Scientist: What is the starting design, and how does it sit? The target is a lambda phage tail tube protein N-terminal domain-containing protein from Sphingomonadales, possibly just one domain of it.

Target sequence: MAGEGIGWGTEFHLHNGTSLIELLGVFNVGIPEATSDDVEITHYKSPDKYREFIQGLKDRGEFVVEMNYVAGSATDLLCQAALNAGDTRPFKTVLPDDAGDPAWEIEGTAYAKGYARNIPVDDRMTAQLTFRVSGNVTEGAPA

Starting minibinder: SEEFEREARRRLEELIAAGDARGFRAEINALYWALQTGEAYRDPAARQRLLRLIEEAQERWTAAREERRRRRQ

Here is the predicted structure of the unmutated complex.
């Protein structure tokens, strides 16, 4: 795991069709939560007529990336393109060590499902890009 | 302004050479703030110039960091 206070240094990379590109201005990255469904296997021979279950498919859910917003930046255009395409694409979250080198990487594929922008008068502009994870997410020390 | 941009480029080059991740990220964020609030950056040409400066600096940062990682292996 990255060290204390690492939130300032967390990176988020999103595939642009050619390579993973770091989104700039990011100040918060959600980590996908692993969950699983229950699969009911109840049958009429079940003891005492209670419902019976086994673990079903696992799901990594949704997560949000929050960033400072600059209209027309490469980051903004990539976020818009990802939302408009609606395709499942690779992403990578990087937790750095104290020196700023990658210490822990979280990788998966997801599609963008929302890109909200907040443009207040006389205050910092921000954006939130929401992803739905498809498939698994892997974590580990960088290769 | 052109003077602001020259100083930003110089500062970014120094941070890249030093491998100063906190400083580099802070400078990128400061330039983003200038793009959001600076009167000079309502001009489209100036805005695009600063955006290119930022993108080029980020590419150089990434390349420099990867080279340092490769040398450690």
């Amino acid at each position: 795991m990255a060290g204390e206070g690492i939130g300032w240094g967390t990176e988020f990379h999103l595939h642009n069709g050619t390579s993973l590109i770091e989104l700039l201005g990011v100040f918060n990255v959600g980590i996908p939560e692993a969950t699983s469904d229950d699969v009911e296997i109840t049958h009429y021979k079940s003891p005492d007529k209670y419902r019976e279950f086994i673990q079903g498919l696992k799901d990594r859910g949704e997560f949000v990336v929050e960033m400072n917003y600059v209209a027309g930046s490469a980051t903004d255009l990539l976020c818009q393109a990802a939302l408009n395409a609606g395709d499942t694409r690779p992403f990578k979250t990087v937790l750095p060590d104290d020196a700023g080198d990658p210490a822990w990487e979280i990788e998966g594929t997801a599609y963008a499902k929302g890109y909200a922008r907040n443009i207040p008068v006389d205050d910092r502009m921000t954006a939130q890009l929401t992803f739905r994870v498809s498939g698994n997410v892997t974590e580990g020390a960088p290769a | 302004s052109e003077e602001f941009e020259r100083e930003a480029r110089r500062r970014l080059e120094e941070l890249i050479a030093a491998g100063d991740a906190r400083g580099f990220r802070a400078e990128i964020n400061a330039l983003y703030w200038a793009l959001q609030t600076g009167e000079a950056y309502r001009d489209p040409a100036a805005r695009q110039r600063l955006l290119r400066l930022i993108e080029e600096a980020q590419e150089r940062w990434t390349a420099a960091r990867e080279e340092r990682r490769r040398r450690r292996q």

Colleague: All structures and binding effects here are predictions, which may be mistaken. The 73-residue binder uses mainly its second and third helices. Helix 2 meets the target around W8, L24, V70 and M125, while helix 3 runs from target A71 past E22 and E11 to the loop around D101.

Scientist: What does the first step, R47L in helix 3, do?

Colleague: Computed binding goes down. Arginine hydrogen-bonds to the backbone of target A71, whereas leucine only grazes target V70. Losing that bond is a likely cause, though binder R25 also rearranges its contacts. The starting design remains the parent, the best so far.

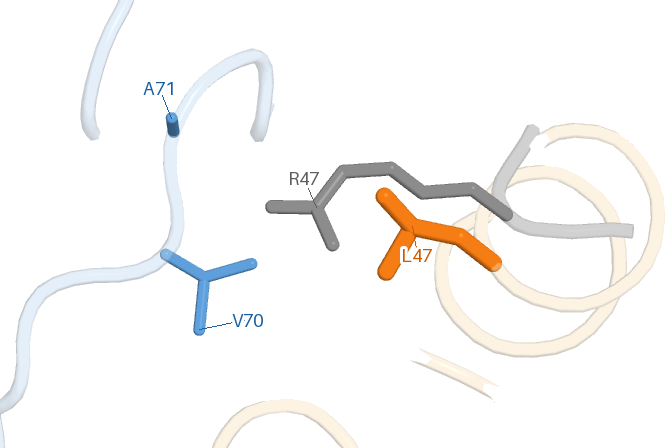
Binder R47L by target V70 and A71, with the old side chain gray, the new one orange and target residues blue. Only one of the repeated predictions is pictured each time, with dashes for its possible hydrogen bonds; only those that persist from model to model count as bonds in the text.

Scientist: And R25N, in helix 2?

Colleague: Predicted affinity falls sharply. Arginine hydrogen-bonds to the target backbone at W8, G9, T10 and V26. Short, neutral asparagine probably cannot replace it, but this variant has no reliable bound structure to inspect. R25 stays.

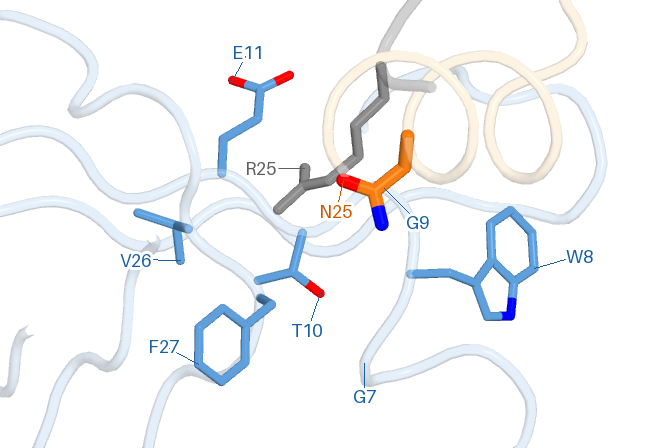
R25N with target W8, G9, T10 and V26.

Scientist: What about Q36L, further along that helix?

Colleague: It is predicted to bind far more weakly and is dropped. Glutamine hydrogen-bonds to the backbone of target Y69 and M125, while leucine merely brushes target Y69 and V70. Those backbone groups seem to need a polar partner, although binder R25 shifts here too.

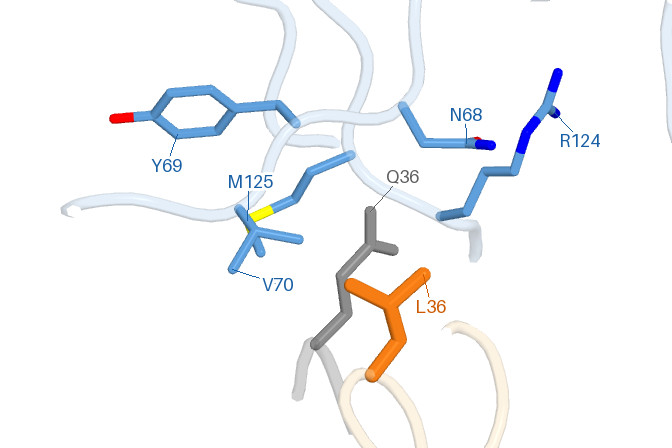
Q36L beside target Y69, V70 and M125.

Scientist: How does Y32F, also in helix 2, fare?

Colleague: Computed binding goes down steeply, so the parent stands. Tyrosine lies against target L24, G25, N68 and V70. Phenylalanine lacks only the hydroxyl, yet the binder can no longer be placed with confidence. The contacts don't explain so large an effect.

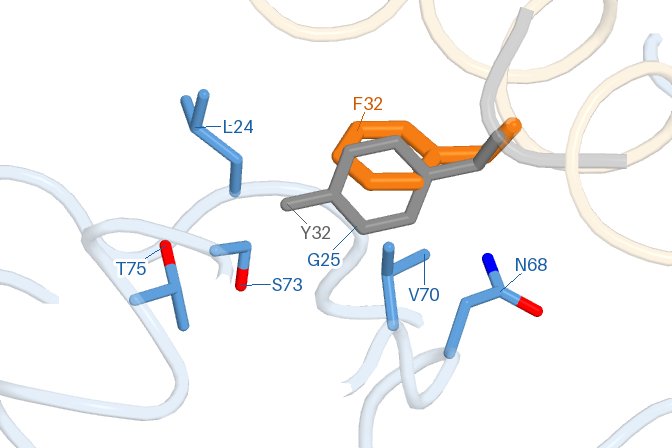
Y32F among target L24, G25, N68 and V70.

Scientist: And Y32I?

Colleague: Predicted affinity rises, and this becomes the parent. Isoleucine gives up target G25 and N68 but keeps the hydrophobic L24 and V70. Binder W33 now meets target D123, binder I54 meets target L24, and binder T62 hydrogen-bonds to target E22. A compact, branched side chain may let both helices settle better.

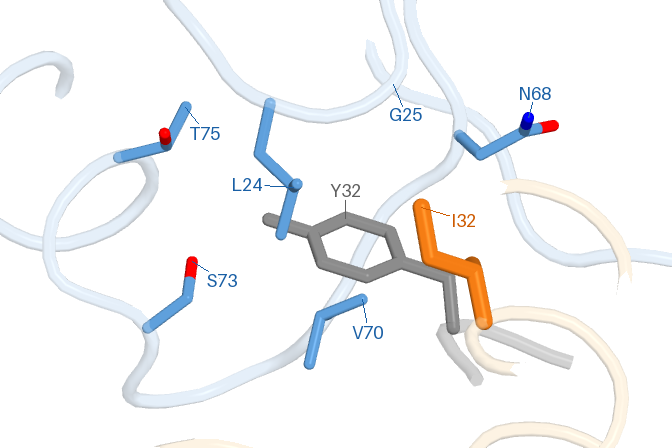
Y32I with target L24, G25, N68 and V70.

Scientist: What happens with A21P, early in helix 2?

Colleague: Computed binding is about the same, so alanine stays. Proline keeps alanine's contact with target W8 and adds A99 and G100, while binder T62 loses its hydrogen bond. Touching more of the target need not help.

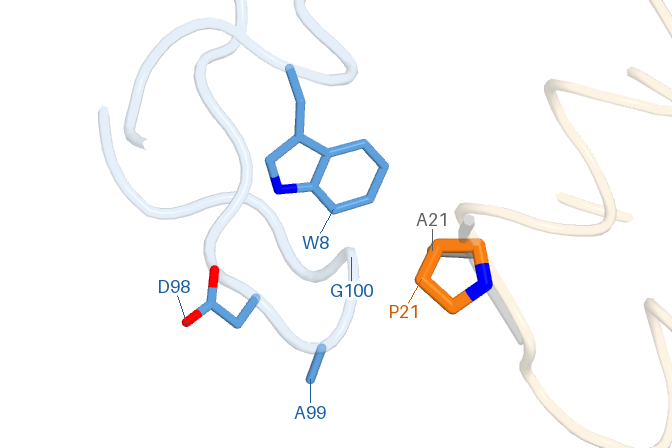
A21P near target W8, A99 and G100.

Scientist: Back at position 47, what does R47Y do?

Colleague: It is predicted to strengthen binding and is carried forward. Like arginine, and unlike leucine, tyrosine hydrogen-bonds to the backbone of target A71, which suggests that bond matters. The contacts don't show why tyrosine beats arginine, especially as binder T62 loses its bond to target E22.

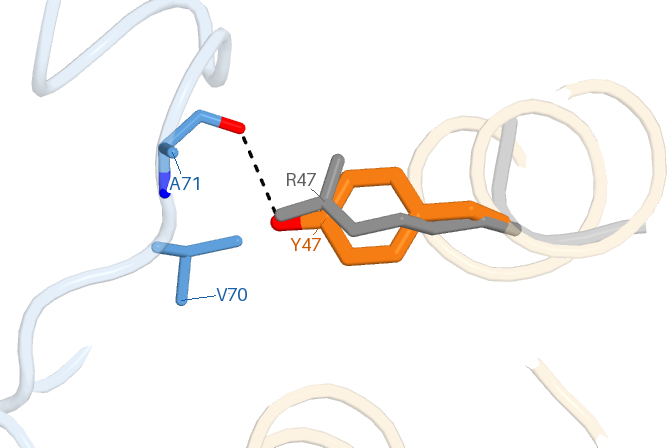
R47Y beside target V70 and A71.

Scientist: How about Q36F on that parent?

Colleague: It is predicted to bind worse. Phenylalanine rests against target V70 and M125 but cannot make glutamine's backbone hydrogen bonds. As with leucine, a hydrophobic side chain seems a poor exchange for them, and Q36 remains.

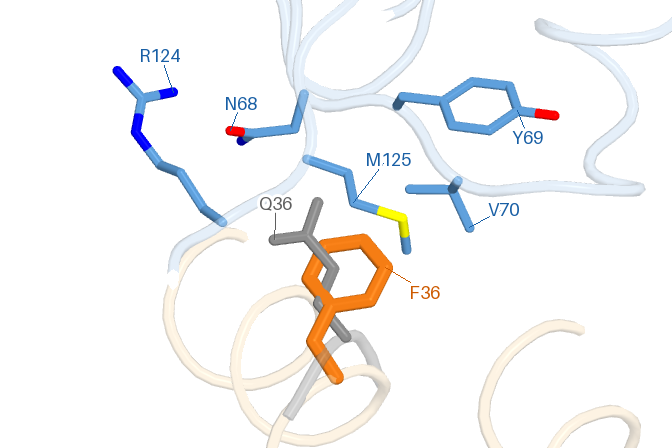
Q36F with target Y69, V70 and M125.

Scientist: What does E55D in helix 3 give?

Colleague: Predicted affinity falls a long way. Glutamate hydrogen-bonds to the backbone of target A74, in a helix, and aspartate hardly reaches that residue. The charge is identical, so the missing methylene probably puts the bond out of range. E55 is kept.

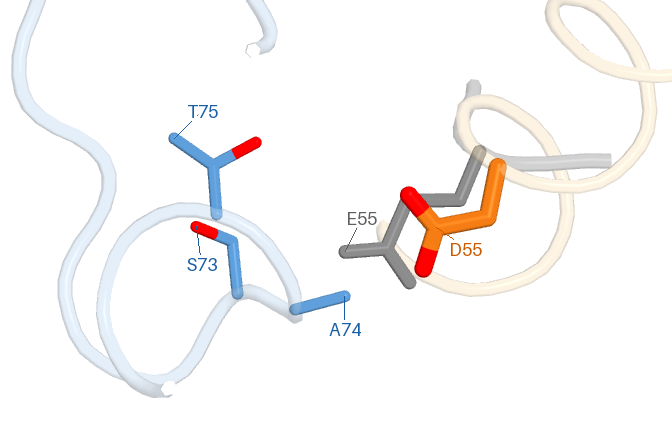
E55D near target S73, A74 and T75.

Scientist: And I32Y, restoring the original residue?

Colleague: That mutation is predicted to weaken binding, so isoleucine stays. Tyrosine regains target G25 and N68, and binder L35 and Q58 add packing, but binder I54 loses target L24. How the helices fit may count for more than how much they touch.

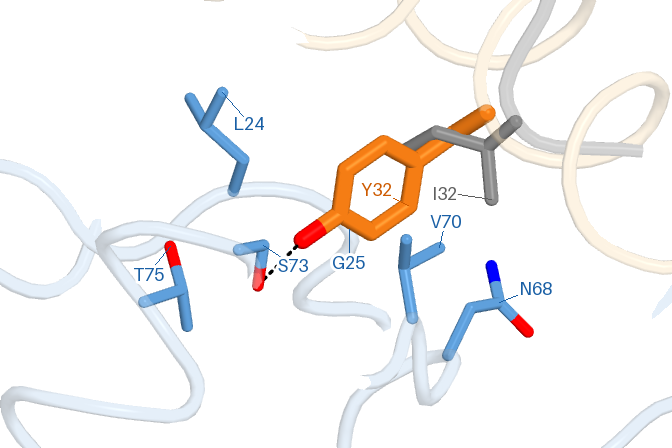
I32Y among target L24, G25, N68 and V70.

Scientist: What about R25K?

Colleague: Predicted affinity holds roughly level, and the parent keeps arginine. Lysine trades the hydrogen bonds to the backbone of target G9, T10 and V26 for a salt bridge with target E22. Set beside asparagine, this suggests that length and positive charge matter more than the exact partners.

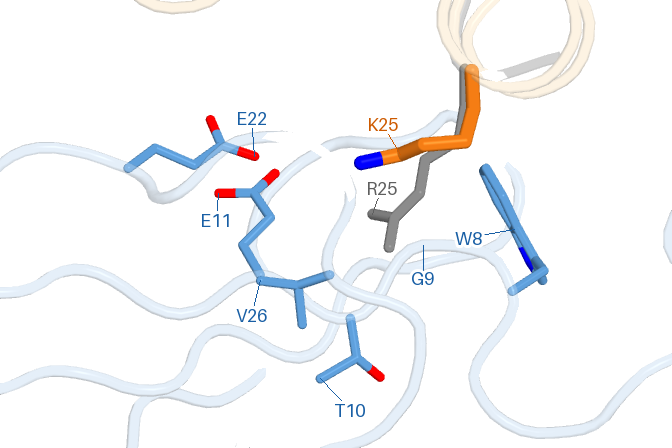
R25K with target G9, T10, E22 and V26.

Scientist: And R22L, in the binder's helix 2?

Colleague: Computed binding hardly moves, so it isn't adopted. Arginine lies against target W8, whereas leucine lies against target A99 and G100. Binder A21 also gains G100, but binder R65 and R72 lose polar contacts with that loop, so the changes may cancel.

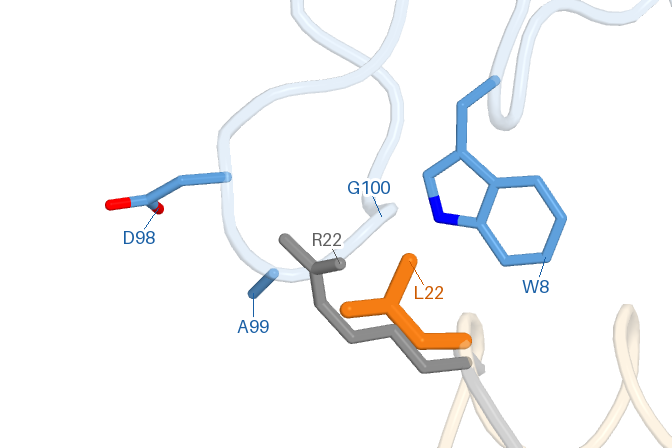
R22L near target W8, A99 and G100.

Scientist: What does R65N do in helix 3?

Colleague: The design is predicted to bind more weakly. Arginine forms a salt bridge with target E11, hydrogen-bonds to the backbone of target G100 and leans on P102. Asparagine keeps P102 and a hydrogen bond to E11, but apparently lacks the charge or reach needed. It is discarded.

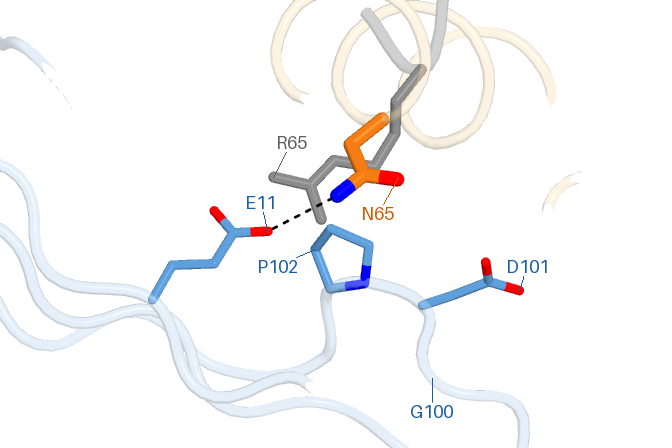
R65N beside target E11, G100 and P102.

Scientist: And R65A?

Colleague: Computed binding goes down here too. Alanine loses arginine's contacts and only skims target D101. That supports a long, positive side chain by this acidic patch, so R65 stays.

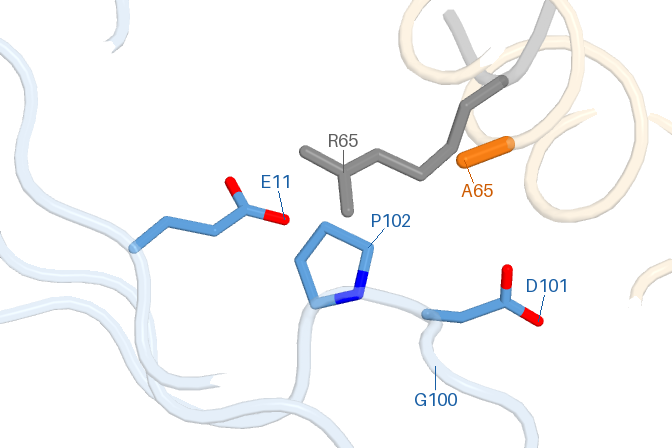
R65A with target E11, G100, D101 and P102.

Scientist: How does T62L, a turn earlier, fare?

Colleague: It is predicted to bind more tightly and becomes the parent. Threonine scarcely contacts target E22 in the previous parent, while leucine packs against it. Glutamate has a nonpolar stem beneath its charged tip, which the larger leucine may cover.

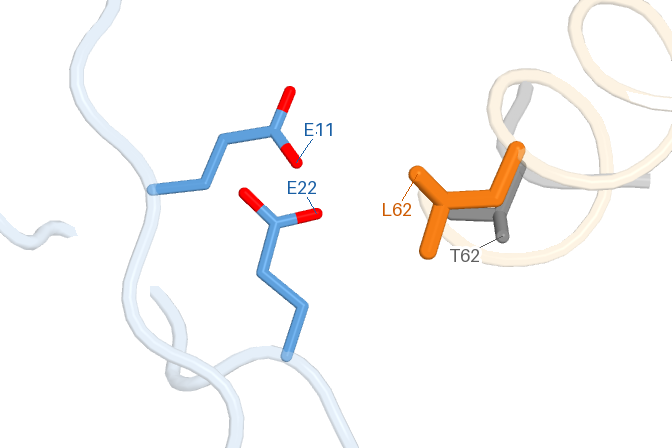
T62L beside target E11 and E22.

Scientist: What does R22L do on this new parent?

Colleague: Predicted affinity is again about unchanged, and the mutation is left out. Leucine now touches target W8 as well as A99 and G100. Binder A21 moves from W8 to G100, and binder R65 and R69 lose contacts with target G100 and P102, respectively, perhaps offsetting any gain.

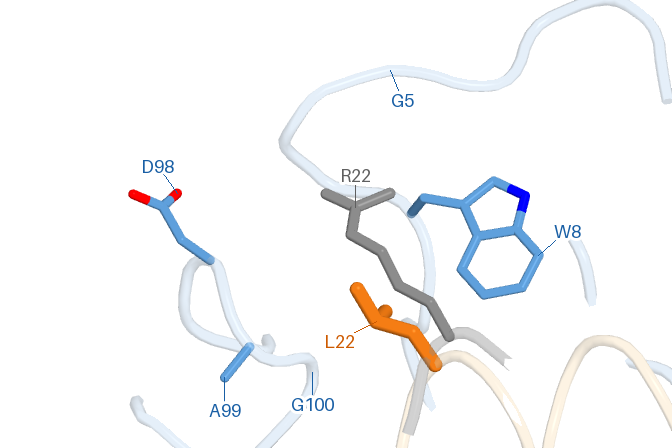
R22L with target G5, W8, A99 and G100.

Scientist: And R22M?

Colleague: This step leaves computed binding much the same, so arginine stays. Methionine rests on target W8 just as arginine does, suggesting that charge is dispensable here.

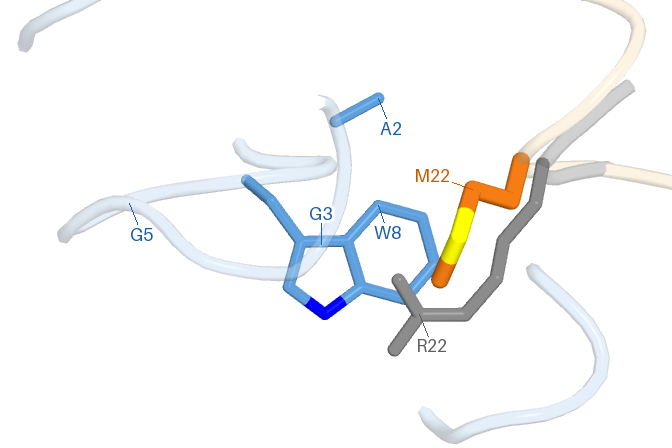
R22M near target A2, G3, G5 and W8.

Scientist: Which design comes out best overall?

Colleague: Y32I/R47Y/T62L. It is predicted to bind far better than the start, with a confidently modelled interface.

Its sequence: SEEFEREARRRLEELIAAGDARGFRAEINALIWALQTGEAYRDPAAYQRLLRLIEEAQERWLAAREERRRRRQ

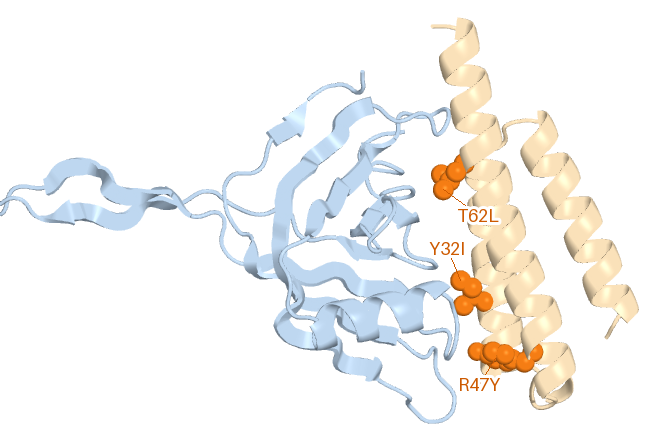
The final complex, with the target pale blue, the binder pale orange and the Y32I/R47Y/T62L side chains as orange spheres.

Scientist: So what does this target want from a binder?

Colleague: The predictions favor side chains that hydrogen-bond to its backbone: binder Q36 to target Y69 and M125, binder Y47 to target A71, and binder E55 to target A74. They also favor long, positive residues, with arginine or lysine at binder position 25 and arginine at 65, the latter facing target E11. For packing, they prefer binder I32 against target L24 and V70, and binder L62 against target E22. Binder positions 21 and 22 tolerate the mutations tried.

They argue against shortening binder residues 25, 55 or 65, against purely hydrophobic replacements at 36 or 47, and against tyrosine or, especially, phenylalanine at 32. Even mutations as conservative as E55D and Y32F can greatly weaken predicted binding.